The target is a class I SAM-dependent methyltransferase from Streptomyces: MALGGITKQATGFLARAYDSLSRPLHPSVAELIGRNIRSADGPWLEPFNGQHARQRMFRSLVGAVRPAALFESGSYRGASTRFLWHVSGKPVYTAEKNPNFARYVAREFRHVPEVKVLNHDSRDALQLLHSGGHIASSEPFLCYLDAHWNADIPLRDEVAFVLRNWPLSVIVIDDFKVPDDDGYGFDVYGRTELSLAYLGQAVGDSDILWPSCPARAETGYRRGCVVLASPKLAAIVGELPELRRIPGLTVTG

The starting nanobody, numbered sequentially along its chain, is: EVQLVESGGGLVQPGGSLRLSCAASRFKVSIAYMYWVRQAPGKGLEWVSEIERDGGDTKYPDSVKGRFTISRDNAKNTLYLQMNSLRPEDTAVYYCAAKINYWNSIDGDYYINYRGQGTLVTVSS

All structures and binding outcomes here are predicted, and none is measured.

## Position 28

What happens when the binder's CDR1 loop takes the mutation lysine 28 to arginine? Computed binding goes up, and this variant becomes the reference, the design that later mutations build on. Both side chains lie against the target's Asp124 and form a salt bridge with it. Arginine's broad guanidinium group may pair better with the carboxylate, though the contacts themselves show no difference.

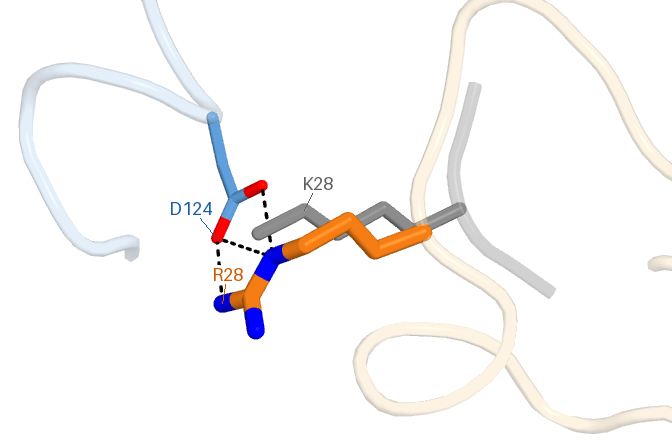
Lysine 28 to arginine beside Asp124, with the old side chain gray, the new one orange and the target residue blue. Here and below, any dashes link polar atoms that lie close in one sampled model; the text goes by what most predictions agree on, which may be fewer bonds.

## Positions 28, 103 and 104

How does the binder fare with arginine 28 to serine, tryptophan 103 to phenylalanine and asparagine 104 to tyrosine? It ranks far worse, with no reliable placement on the target, so the reference stays. Serine cannot keep the salt bridge to the target's Asp124, and phenylalanine offers less surface where tryptophan meets the target's Lys116, Leu118 and His134. Either could matter, but the three mutations cannot be judged separately here.

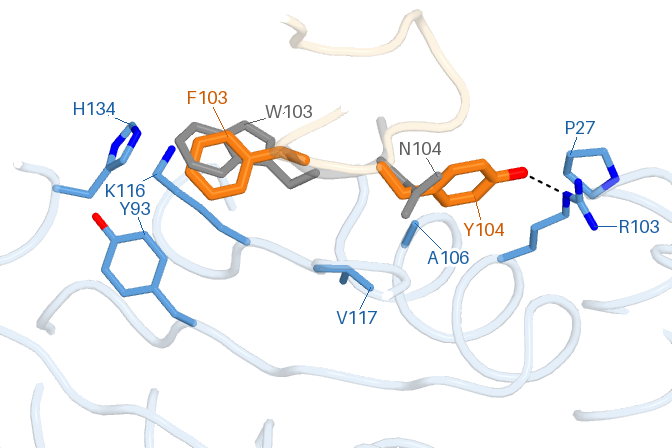
Tryptophan 103 to phenylalanine and asparagine 104 to tyrosine, with target residues including Tyr93, Lys116, Val117 and His134.

## Position 28 again

What about arginine 28 to tyrosine alone? Computed binding goes down sharply, and arginine is kept. The prediction again fails to settle on a bound arrangement. A neutral ring cannot form a salt bridge with the target's Asp124, which suggests that positive charge matters here.

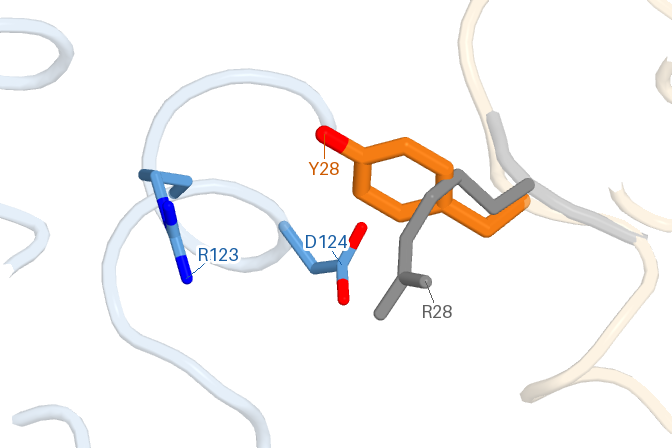
Arginine 28 to tyrosine, laid onto the reference's pose near the target's Arg123 and Asp124.

## Positions 102 and 106

In CDR3, what follows from tyrosine 102 to phenylalanine together with isoleucine 106 to alanine? The pair comes out ahead in the prediction and is carried forward. Tyr102 rests against the target's Leu128 and His134, whereas Phe102 sits among Leu118, His120, Ala125, Leu128 and Leu129, a largely nonpolar patch that plausibly suits a ring without a hydroxyl. The binder's residue 106 trades the target's Arg107 and Arg110 for the loop of His111, Val112 and Pro113. Either mutation, or both, may be responsible.

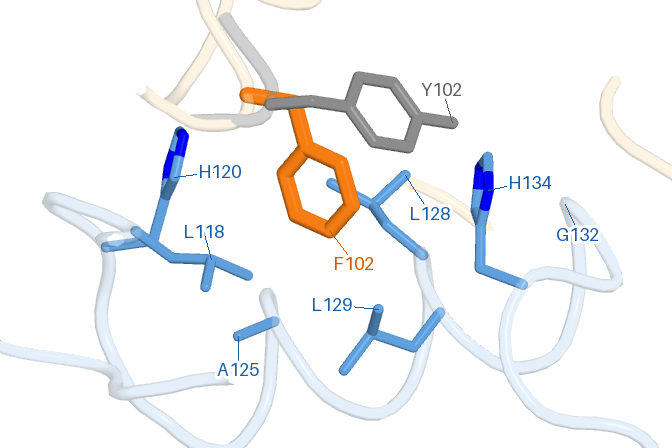
Tyrosine 102 to phenylalanine among target residues including Leu118, His120, Ala125, Leu128 and Leu129.

## Position 104

Where does asparagine 104 to tyrosine land on its own? It scores about level with the reference and is not adopted. The hydrogen bond to the target's Val117 joins two backbones, so it survives the swap. The ring adds contact with the target's Ala106 and Val117, perhaps offset as the binder's Phe102 and Ser105 lose touch with the target's Ala125 and Lys116, respectively.

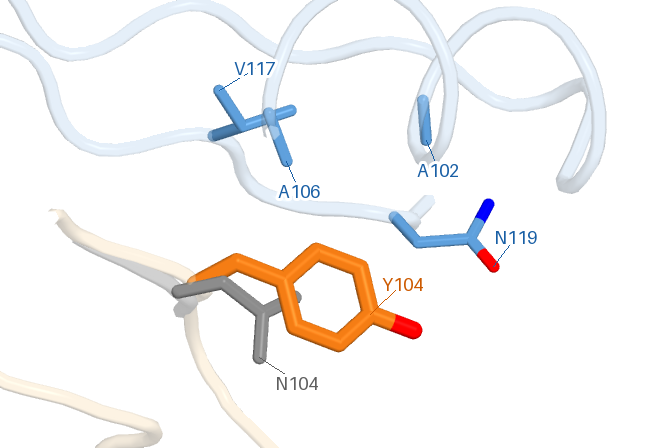
Asparagine 104 to tyrosine, with the target's Ala102, Ala106, Val117 and Asn119.

## Positions 101 and 104

And if asparagine 101 to leucine accompanies asparagine 104 to tyrosine? Computed binding is essentially unchanged, and the reference stands. Tyr104 makes the same contacts as in the previous variant. The binder's residue 101 bonds to the target's His120 through its backbone, which probably explains why leucine serves as well as asparagine.

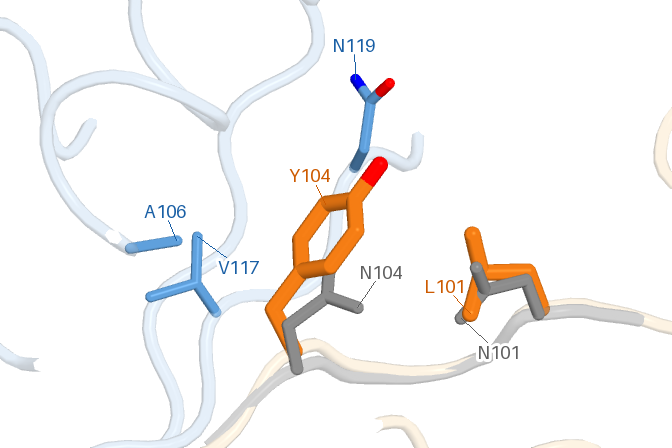
Asparagine 104 to tyrosine and asparagine 101 to leucine, with the target's Ala106, Val117 and Asn119.

## Position 100

What does isoleucine 100 to methionine do? It is expected to reduce affinity greatly, so isoleucine remains. Ile100 presses against the target's Leu128, while methionine only grazes His120. The binder shifts, gaining some contacts but losing the backbone hydrogen bond from its Asn101 to the target's His120. Isoleucine's stiffer, branched shape may brace the loop in a way that flexible methionine cannot.

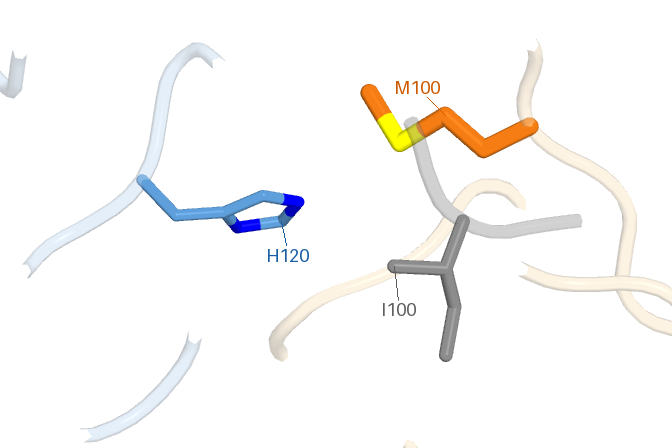
Isoleucine 100 to methionine near the target's His120, with the old binder laid onto the new pose.

## Position 53

Over in CDR2, how does arginine 53 to threonine compare? It scores below the reference and is dropped. Arginine brushes the target's Asn119 and His120, and the shorter threonine makes no lasting contact. Reach may be useful here, although such light contacts explain the decline only weakly.

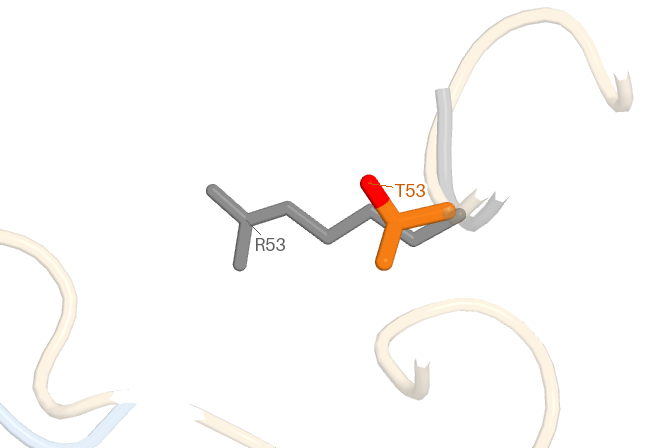
Arginine 53 to threonine, with the old binder laid onto the new pose and no target residue near enough to draw.

## Positions 101, 104 and 112

What comes of combining asparagine 101 to leucine, asparagine 104 to tyrosine and isoleucine 112 to lysine? This variant ranks better, and all three mutations enter the reference. Leu101 and Tyr104 keep their backbone hydrogen bonds, and the tyrosine now lies against the target's Ala102, Arg103, Ala106 and Asn119. Lys112 gives up isoleucine's contact with the target's Leu128 and only skims Gly132 and His134.

Since the first two mutations together make little difference, Lys112 appears to tip the balance in their company. Its effect may be indirect: the binder's Phe102 exchanges the target's Leu118, His120 and Ala125 for His134, and the binder's Trp103 reaches the target's Leu129.

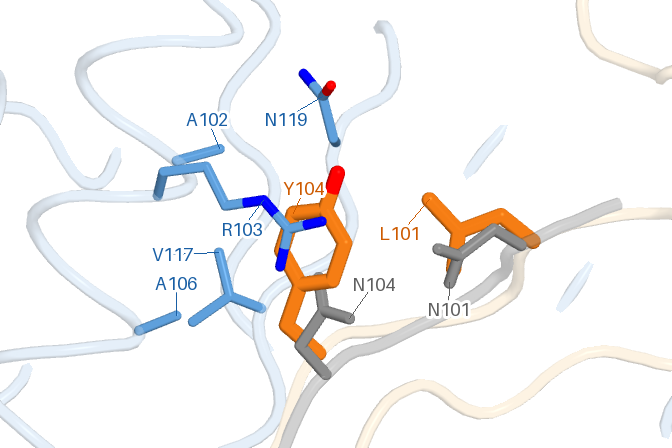
Asparagine 104 to tyrosine and asparagine 101 to leucine, with the target's Ala102, Arg103, Ala106, Val117 and Asn119.

## Position 102

How does the prediction respond to phenylalanine 102 to asparagine? The variant comes out far behind, and phenylalanine stays. The ring fits against the target's Leu128, Gly132 and His134, whereas asparagine makes only glancing contacts in that area. A small polar amide is probably a poor cover for this largely nonpolar surface.

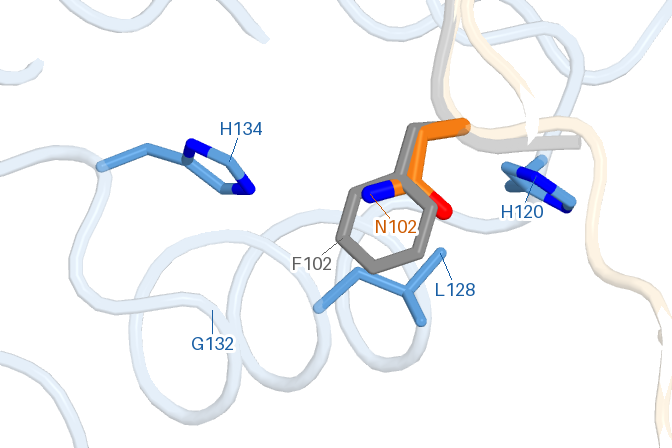
Phenylalanine 102 to asparagine, with the target's His120, Leu128, Gly132 and His134.

## Positions 57 and 102

What if aspartate 57 to threonine is paired with phenylalanine 102 to leucine? Computed binding goes down, and neither is kept. The binder's residue 57 has no stable contact in either form. Leu102 still meets the target's Leu128 and His134 and swaps Gly132 for Leu118, while the binder's Arg26 loses its backbone hydrogen bond to the target's Ser131. The missing ring is the likelier cause, but this variant does not isolate it.

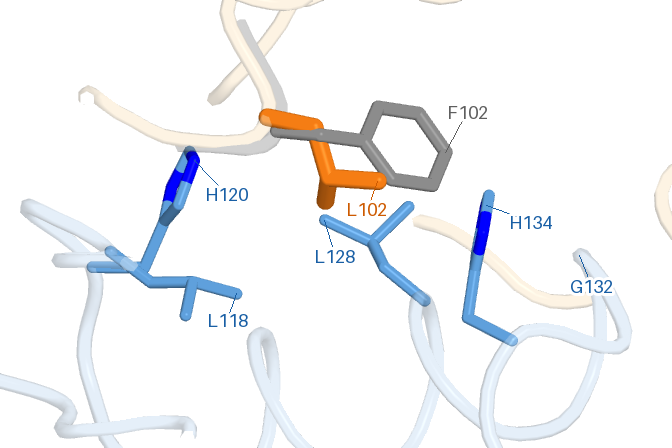
Phenylalanine 102 to leucine, with the target's Leu118, His120, Leu128, Gly132 and His134.

## Positions 27, 104 and 106

What is the effect of phenylalanine 27 to tyrosine, tyrosine 104 to phenylalanine and alanine 106 to serine? Together they are expected to reduce affinity, so the reference holds. Each adds or removes one hydroxyl. The binder's residues 27 and 104 keep their contacts, while Ser106 retains the target's Arg110 and His111 but loses Pro113. Serine may suit that nonpolar proline less well than alanine does, though the contacts change too little to assign a cause.

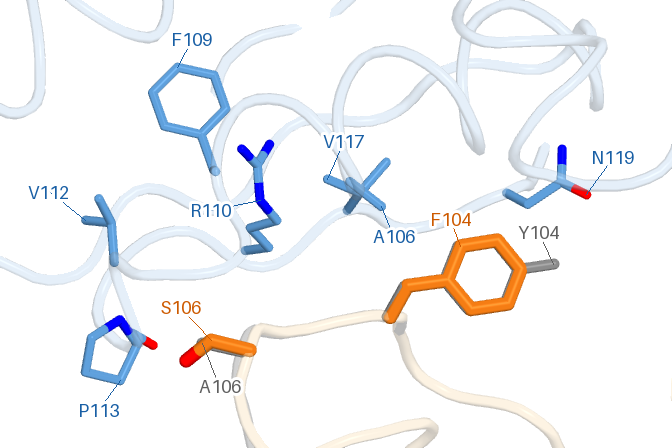
Tyrosine 104 to phenylalanine and alanine 106 to serine, with target residues including Arg110, Pro113, Val117 and Asn119.

## Position 26

Back in CDR1, where does arginine 26 to serine rank? It ranks about the same, and the reference keeps arginine. Serine no longer leans on the target's Ser131 but preserves the backbone hydrogen bond to it, suggesting that the long side chain contributes little.

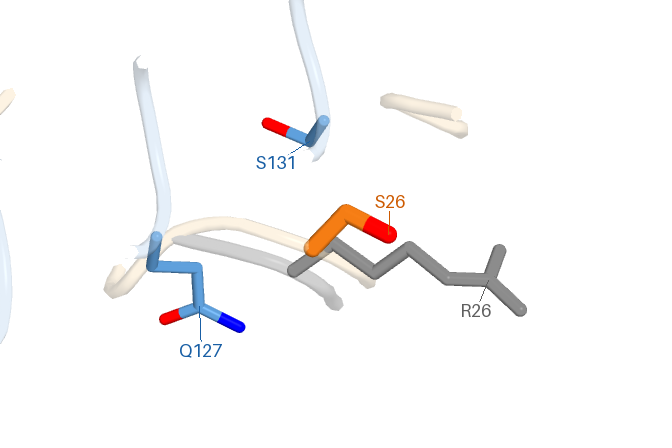
Arginine 26 to serine, with the target's Gln127 and Ser131.

## Positions 26 and 103

How do arginine 26 to glutamine and tryptophan 103 to isoleucine fare together? They score far below the reference and are discarded. Tryptophan spans the target's Tyr93, Lys116, Val117, Leu118, Leu129 and His134, of which isoleucine keeps only Lys116. Gln26 hydrogen-bonds to the target's Gln127 instead of Ser131. Because position 26 tolerates serine, losing the broad indole ring is the more plausible cause, though glutamine may contribute.

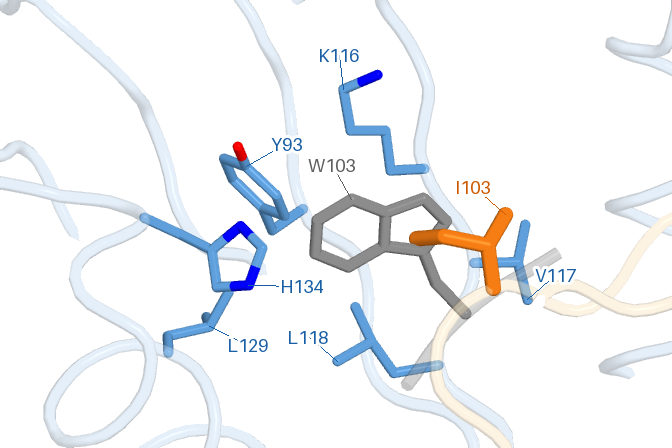
Tryptophan 103 to isoleucine, with the target's Tyr93, Lys116, Val117, Leu118, Leu129 and His134.

## What the predictions favor

The best design overall carries Arg28, Leu101, Phe102, Tyr104, Ala106 and Lys112. It ranks far better than the start, and its interface is predicted with confidence.

Its sequence is: EVQLVESGGGLVQPGGSLRLSCAASRFRVSIAYMYWVRQAPGKGLEWVSEIERDGGDTKYPDSVKGRFTISRDNAKNTLYLQMNSLRPEDTAVYYCAAKILFWYSADGDYYKNYRGQGTLVTVSS

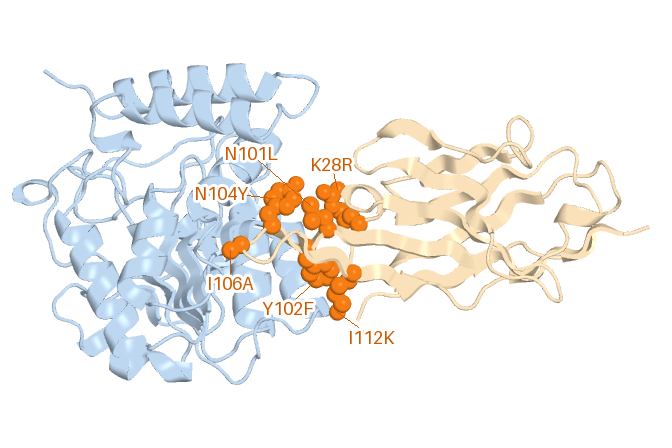
The whole final complex, with the target pale blue, the binder pale orange and the side chains that differ from the start as orange spheres.

The predictions favor a nonpolar CDR3 core covering the target's surface around Leu118, Leu128 and His134. On the binder, that means branched isoleucine at 100, phenylalanine at 102 and probably tryptophan at 103, although that residue is only ever changed alongside others. In CDR1, they favor a positive charge at 28 facing the target's Asp124, with arginine ahead of lysine.

Binder positions 26, 101 and 104 hydrogen-bond through their backbones and each accept more than one side chain. Around the core, the preferred set includes arginine at 53, a small alanine at 106, and lysine at 112 in the company of Leu101 and Tyr104.

The mutations to avoid most are those that remove the charge at 28, put flexible methionine at 100 or place a small polar residue at 102. Shrinking Trp103 also looks risky, since both variants that do so show a large fall in computed binding.